# Redesigning a minibinder against an ESAT-6-like protein

The target was an ESAT-6-like protein from Chloroflexota.

Target sequence: MSAPIIQSHYDELAAIGRTFERYADELNAMQRLMTNCLDQLRRGGWRGEGAEAFYDEMLDSVLPALMRLRHALQDAAFSTKQIVHTLSRAELEAAQLFG

Starting minibinder: LDIDSIEDDVKPAPTALIKAYKKFVGDGDEDDQEILAKLMKEAPDDDDDDDDDDMESPVRLKSKIIIAIVKIAFLLSKLEKFINKINR

Modelled complex:
């Protein structure tokens, strides 16, 4: 039994890590845009019971949830890159020793 | 690699987003499917590179918020599908 596609699995894992990092960057951009718009809207005009309920939901629930997700994606992207680097290097070194 | 942590964080975000949208429009009896259809109907056609001014109107700011909500909902949907693909 052979394992001829181990390098293909490392490439897949690396691509997954890059995808996580890209999503984290997009979330960060959206969070910043939303925060800026909310601040301007509160300062400049939209007020009332309904507006305050919306601000509270965004600031207390939605934005914190996005921040937690962004951190998890960044951590996963970093860990994925380290795993691929470590295993690919070790496998290459082993192949050279036996080759 | 901690896929379960990502999944735990991605699942509650759509509910919170729908809840915030309902409060934004001031109507709490639309179902979740109609809310998503409204968000996708407002789908972002681009990031408008508007002039930076301090005097953006409330109507324009509300439009930017709706566009951002739609973009986030779309991103969360794509991310959930990606996570499910990895877990298989």
């Amino acid at each position: 039994m052979s394992a001829p596609i181990i390098q293909s699995h490392y490439d897949e894992l690396a691509a997954i890590g890059r995808t996580f990092e890209r999503y984290a960057d997009e979330l960060n951009a959206m969070q910043r845009l939303m925060t800026n718009c909310l601040d301007q809207l509160r300062r400049g005009g939209w007020r009332g019971e309904g507006a305050e309920a919306f601000y509270d939901e965004m600031l207390d629930s939605v934005l914190p949830a996005l921040m937690r997700l962004r951190h998890a994606l960044q951590d996963a992207a970093f860990s994925t890159k380290q795993i691929v680097h470590t295993l690919s290097r070790a496998e290459l070194e082993a192949a050279q020793l036996f080759g | 690699l901690d896929i379960d942590s990502i999944e735990d964080d991605v699942k509650p975000a759509p509910t919170a987003l729908i809840k915030a949208y309902k409060k934004f429009v001031g109507d709490g009896d639309e179902d979740d499917q109609e809310i998503l259809a409204k968000l996708m109907k407002e789908a972002p056609d681009d990031d408008d590179d508007d002039d930076d001014d301090d005097m953006e109107s409330p109507v324009r700011l509300k439009s930017k918020i709706i566009i951002a909500i739609v973009k986030i909902a779309f991103l969360l949907s794509k991310l959930e599908k990606f996570i499910n693909k990895i877990n298989r």

All structures and binding effects described here were computed, and would need experiments to confirm them.

## Design 1: F82L

In the binder's third helix, F82 lay against target I16, T19 and F20. With leucine in its place, the design ranked about level with the start, which remained the running best. Leucine reached the same residues, suggesting that this patch did not require an aromatic ring.

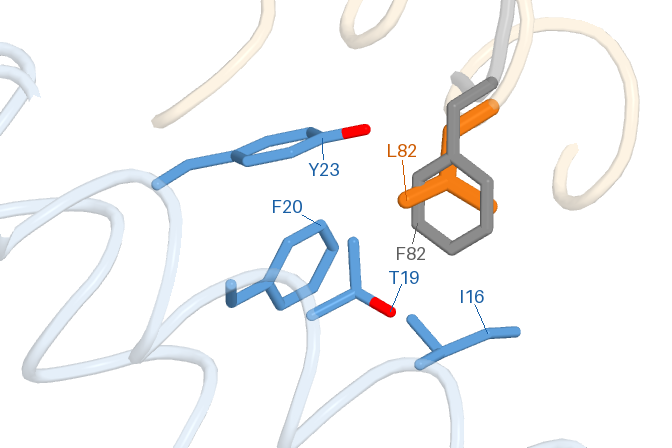
F82L beside target I16, T19, F20 and Y23, with the old side chain in gray, the new one in orange and target residues in blue. These views use one predicted model apiece and draw its polar contacts as dashes; the text follows the consensus of the predictions, so the two can differ.

## Design 2: D27A+E34K+L79I

Binder D27 in helix 1 and E34 in helix 2 had no lasting contact with the target, while L79 in helix 3 met target Y23, L69 and L73. D27A+E34K+L79I was predicted to bind more tightly and became the running best.

A27 now rested on target W46 and G50, I79 traded target L69 for L27, and K34 stayed out of contact. Binder I83 also reached target F20. Replacing a charge with a small nonpolar group beside the tryptophan may have helped, but no substitution was tested alone.

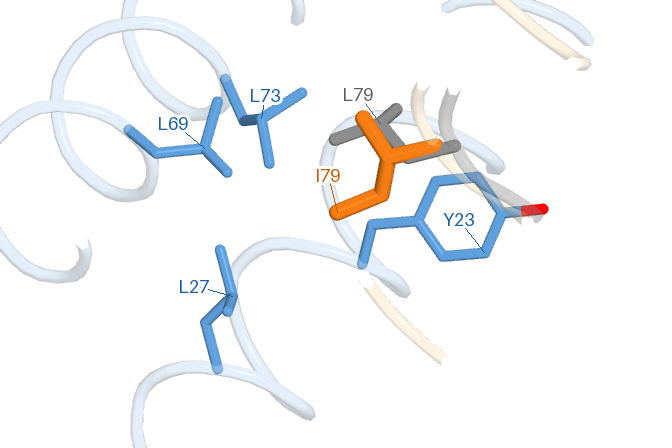
L79I with target Y23, L27, L69 and L73.

## Design 3: K62L

Leucine replaced binder K62, a helix 3 residue lying along target L41 and W46. The substitution was expected to hurt and was dropped. Although leucine kept both partners and added target F54, the binder shifted, and its I6 lost target F20, A72 and L73. The local gain may have come at the cost of fit elsewhere.

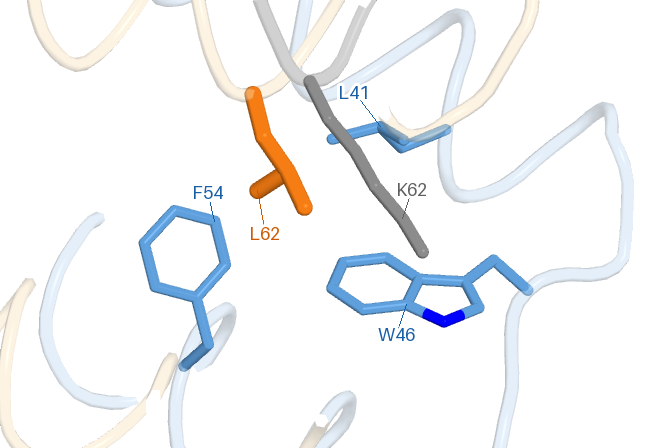
K62L with target L41, W46 and F54.

## Design 4: F24M

Binder F24, in helix 1, touched the aromatic target residues W46 and F54. A methionine here ranked lower than the running best. It retained F54 but lost W46, so the likely cost was reduced coverage of the tryptophan with nothing to make up for it.

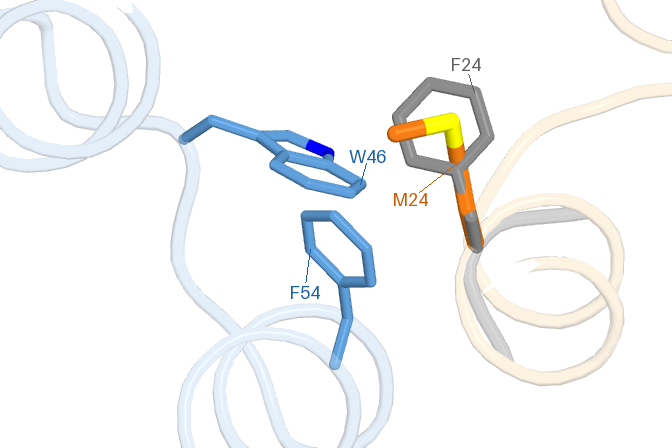
F24M with target W46 and F54.

## Design 5: L17F

L17 in binder helix 1 only grazed target V62. Enlarging it to phenylalanine gave a design predicted to bind far more weakly. The ring engaged target V62 and L66, while binder A16 lost target S61 and binder I79 lost target L27. The extra bulk may have wedged neighboring surfaces apart, though the contacts did not fully explain so large a drop.

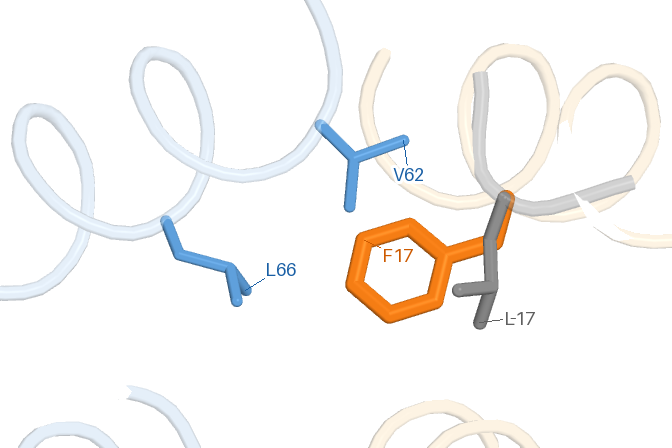
L17F with target V62 and L66.

## Design 6: A16D+L76V+F82M

Binder A16 sat against target S61 and V62, L76 brushed target L66 and L69, and F82 covered target I16, T19, F20 and Y23. The combination A16D+L76V+F82M underperformed the running best in silico.

M82 preserved the ring's partners, and V76 only skimmed L69. D16 brought a negative charge close to target E57, and binder A20 lost target F54 and E57. Repulsion between the acids was a plausible cause, although it was not isolated.

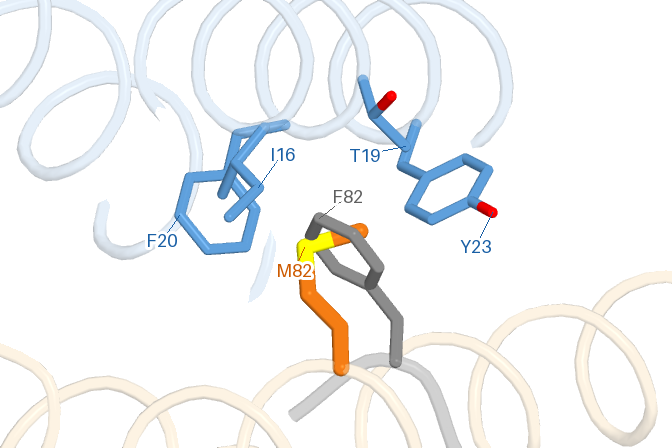
F82M with target I16, T19, F20 and Y23.

## Design 7: K19R+A20L+F82L

In helix 1, binder K19 touched target E57, and A20 faced target F54, E57 and M58. Binder F82 occupied its patch around target F20. Together, K19R+A20L+F82L ranked lower.

This happened even though R19 formed a salt bridge with E57 and a hydrogen bond to target S61, L20 added target V62, and L82 kept its neighbors. Binder K23 lost target F54, perhaps because the larger residue at position 20 crowded the helix. New contacts alone did not guarantee a better prediction.

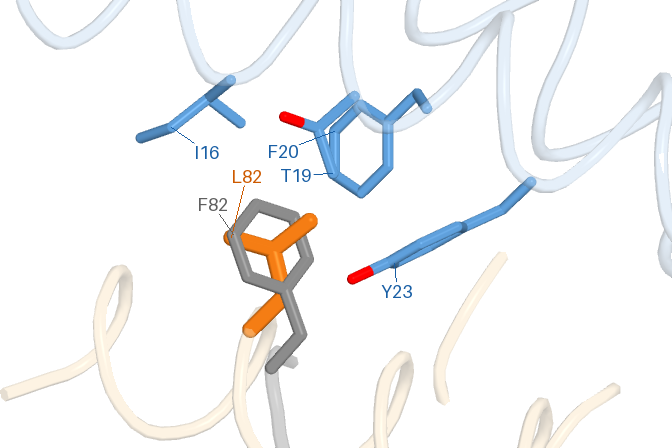
F82L with target I16, T19, F20 and Y23.

## Design 8: D9E

Binder D9, early in helix 1, lay beside target R68 and L69. Lengthening it to glutamate was expected to help, and D9E joined the running best. E9 kept both contacts and formed a salt bridge with R68. The extra methylene probably let the same negative charge reach the arginine's positively charged tip.

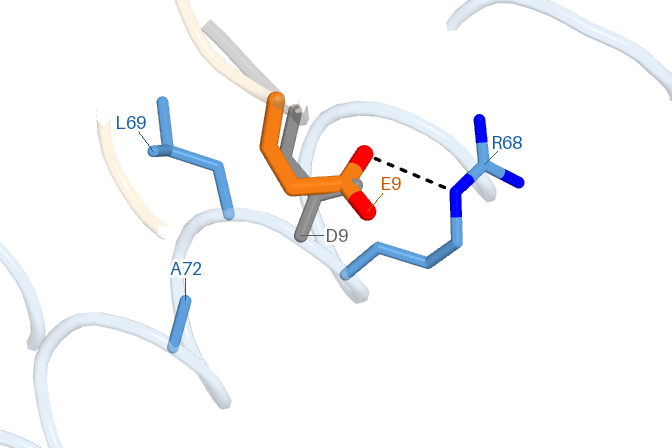
D9E with target R68, L69 and A72.

## Design 9: K19R

Binder K19, resting against target E57, was changed to arginine on its own. Predicted binding was essentially unchanged, so lysine stayed. Arginine again made a salt bridge with E57 and a hydrogen bond to target S61, but binder K23 no longer lay against E57. The two basic residues may have been competing for one partner.

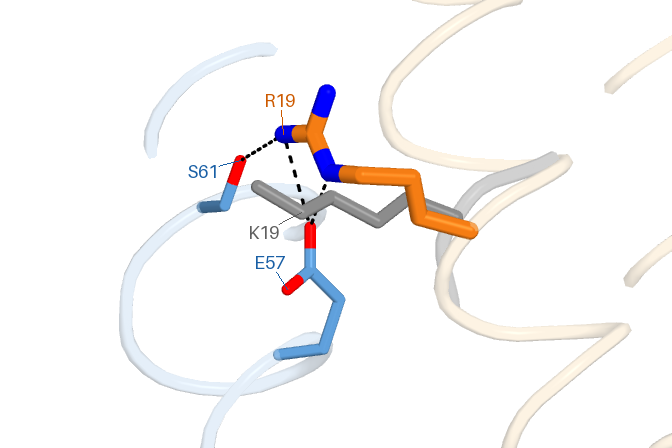
K19R with target E57 and S61.

## Design 10: A16Y+K23H+F24Y+A27H

These substitutions all fell in binder helix 1. A16 lightly touched target E57, S61 and V62, while K23 met target A53 and F54 and formed a salt bridge with E57. F24 contacted target W46 and F54, and A27 contacted target W46 and G50. The design ranked far below the running best.

H23 lacked the salt bridge, though binder K19 picked one up, and H27 lost W46. Y16 reached target V62 and A65, and Y24 kept its aromatic partners. Placing rings where alanines had fitted may have crowded the interface, but the blame could not be assigned to one position.

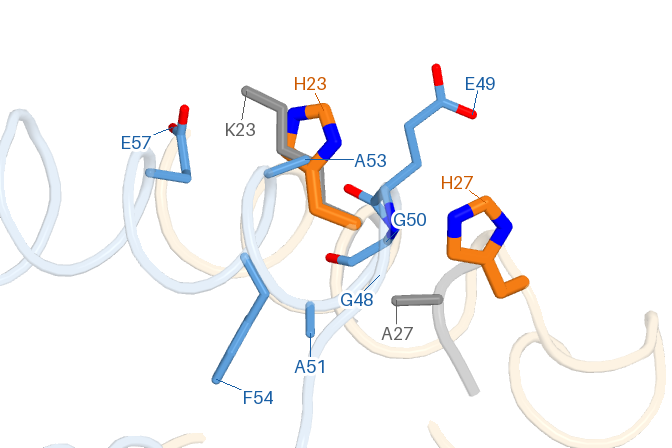
K23H and A27H with target G48, E49, G50, A51, A53, F54 and E57.

## Design 11: G28R+E56R+I65L+I86T

Binder G28, in a loop, skimmed target W46. In helix 3, E56 made a backbone hydrogen bond to target Q40, I65 met target M34, C37 and F54, and I86 met target I16 and F20. G28R+E56R+I65L+I86T was expected to hurt substantially.

R56 lost the hydrogen bond and T86 lost F20, whereas L65 added target L38 and R28 remained peripheral. The lost bond and the smaller, more polar residue at position 86 could both have contributed.

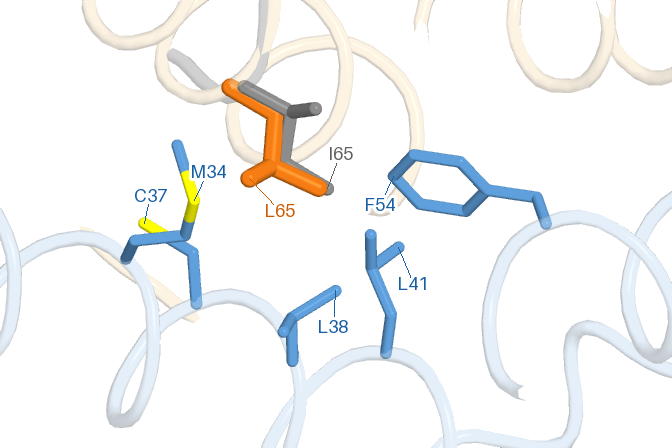
I65L with target M34, C37, L38, L41 and F54.

## Design 12: A13V+F24I+G26D+P58H

Binder A13 and G26 in helix 1 had no persistent target partners, F24 touched target W46 and F54, and P58 in helix 3 just reached target L41. A13V+F24I+G26D+P58H outperformed the running best in silico, and the whole set was carried forward.

H58 settled against L41 and W46 and hydrogen-bonded to the backbone of target G44. V13 gained target A65, while D26 made no lasting contact. Like methionine earlier, I24 kept only F54, but here the histidine may have compensated at W46. The individual contributions remained unresolved.

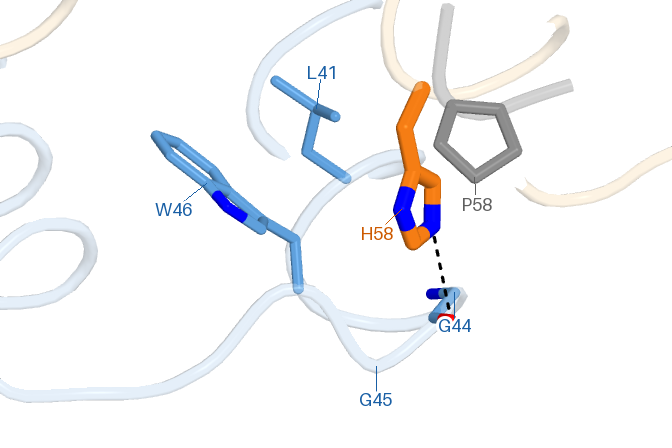
P58H with target L41, G44, G45 and W46.

## Design 13: I66V

I66 in binder helix 3 had no stable target contact. Shortening it to valine left the ranking about the same, and isoleucine was retained. Valine did not engage the target either, which probably explained why the missing carbon mattered so little.

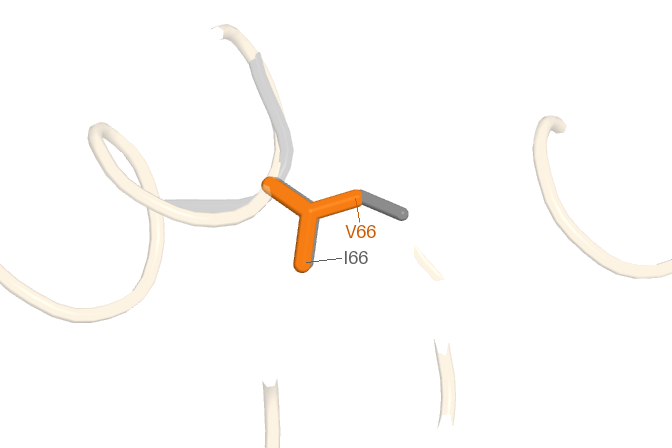
I66V, with no target residue near enough to be drawn.

## Design 14: H58V+K64L+L75R+F82Q

Along binder helix 3, H58 engaged target L41, G44 and W46, and K64 touched target C37. L75 met target Y23, E26 and L27, and F82 covered target I16, T19, F20 and Y23. With H58V+K64L+L75R+F82Q, the binder was predicted to bind much more weakly.

V58 lost W46 and the hydrogen bond to G44, and Q82 retained only F20. R75 gained a salt bridge with E26 but lost L27, while L64 still touched C37. The new charge pair apparently could not offset the loss of nonpolar contact at several sites.

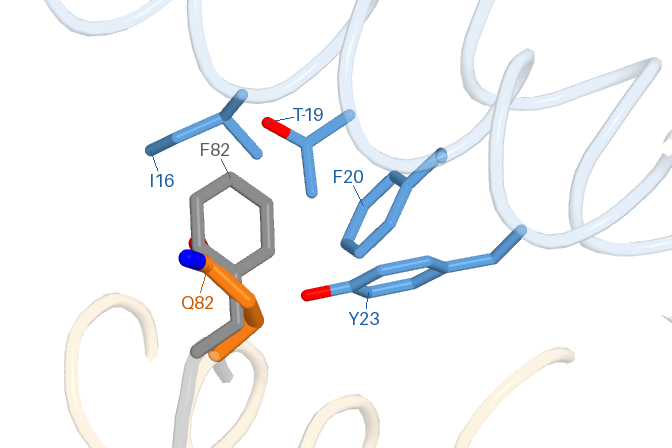
F82Q with target I16, T19, F20 and Y23.

## Design 15: A20L+G28L+F82L

Leucine replaced binder A20, which now touched only target F54, along with G28, which was out of contact, and F82, which spanned target I16, T19, F20 and Y23. The set was expected neither to help nor to hurt, and was not kept.

L20 added target E57, M58 and V62, L28 found no partner, and L82 held only T19 and F20. Binder V13 also lost target A65. Gains and losses may simply have cancelled.

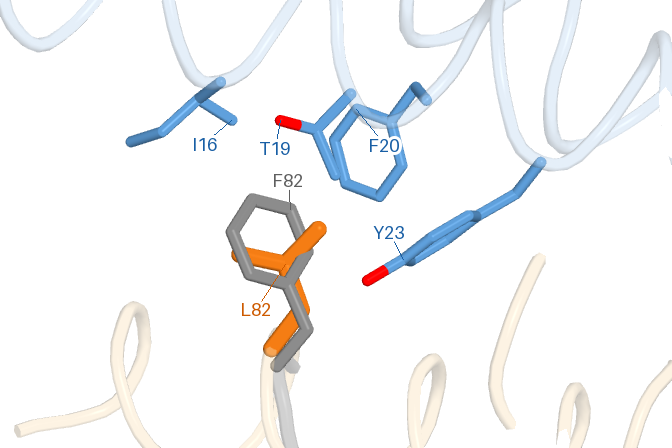
F82L with target I16, T19, F20 and Y23.

## Design 16: P12D+A20L+L75V

Binder P12 in helix 1 had no regular target partner, A20 touched target F54, and L75 lay across target Y23, E26 and L27. In silico, P12D+A20L+L75V underperformed the running best.

D12 only brushed target R68, L20 again spread to target E57, M58 and V62, and V75 lost Y23. Since A20L had also appeared in a neutral design, the shorter side chain at position 75 was a reasonable suspect, though the other substitutions could not be excluded.

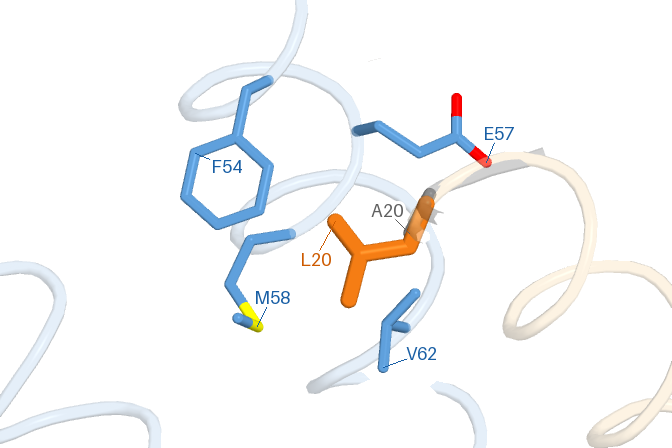
A20L with target F54, E57, M58 and V62.

## Design 17: K62L

Binder K62 still lay along target L41 and W46 when leucine was tried again, now with H58 nearby. The design ranked lower, and lysine stayed. Leucine kept W46 and gained target F54, but this time lost L41. Both tests suggested that lysine's long, flexible chain suited this site better than a branched one.

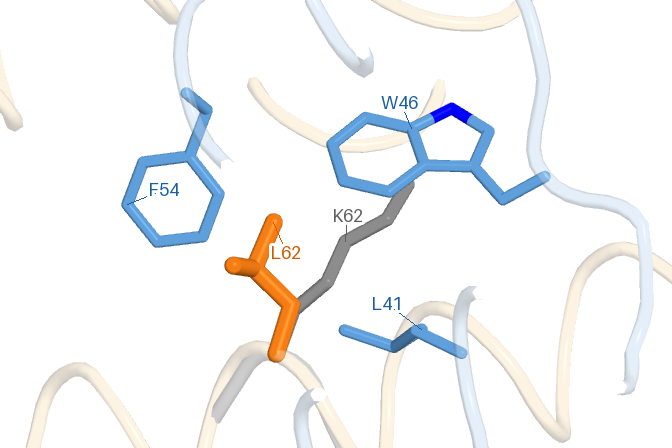
K62L with target L41, W46 and F54.

## The final design

Design 12 was the best overall and ranked far higher than the start. It carried D9E+A13V+F24I+G26D+D27A+E34K+P58H+L79I, and its interface was predicted with confidence.

Final sequence: LDIDSIEDEVKPVPTALIKAYKKIVDAGDEDDQKILAKLMKEAPDDDDDDDDDDMESHVRLKSKIIIAIVKIAFLLSKIEKFINKINR

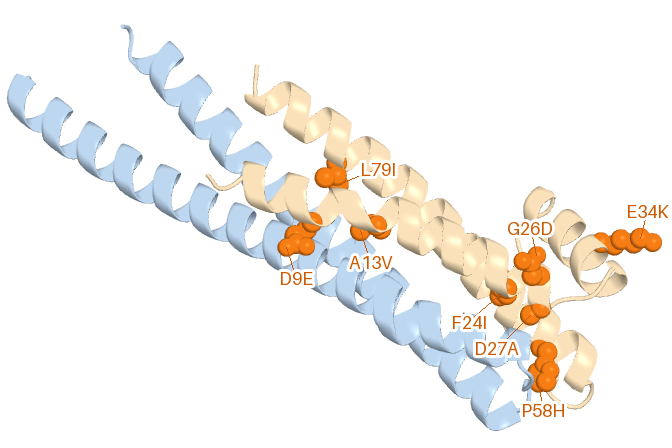
The whole final complex, with the target in pale blue, the binder in pale orange and side chains that differ from the start as orange spheres.

## What the predictions favored for this target

The predictions favored a long, largely nonpolar face built from binder helices 1 and 3. In helix 1, I6, V10 and V13 covered target F20, A65, L69, A72 and L73. In helix 3, L61, I65, A68 and I72 followed the target from M30 to L41, while L75, I79, F82 and I86 covered the stretch from I16 to L27. Position 82 accepted leucine as well as phenylalanine, but designs that included polar residues at 75, 82 or 86 ranked far lower.

Around target W46, the preferred arrangement was a small alanine at binder position 27, a flexible lysine at 62, and a histidine at 58 that offered both a ring and a hydrogen bond. A hydrophobic residue at 24 covered target F54 nearby. The favored charges complemented the target's: glutamate at 9 reached R68, the only gain traced to a single substitution, and lysine at 23 paired with E57. Another bridge to E57 from position 19 brought no predicted benefit.

The models argued against phenylalanine at binder position 17, leucine at 62, and giving up contact with target W46 without replacing it. Less directly, through combined substitutions, they also disfavored an acid at 16 near target E57 and bulky rings at 16 and 27. Leucine at 20 always touched more of the target, yet no design containing it ranked higher, so the predictions gave no reason to enlarge that alanine.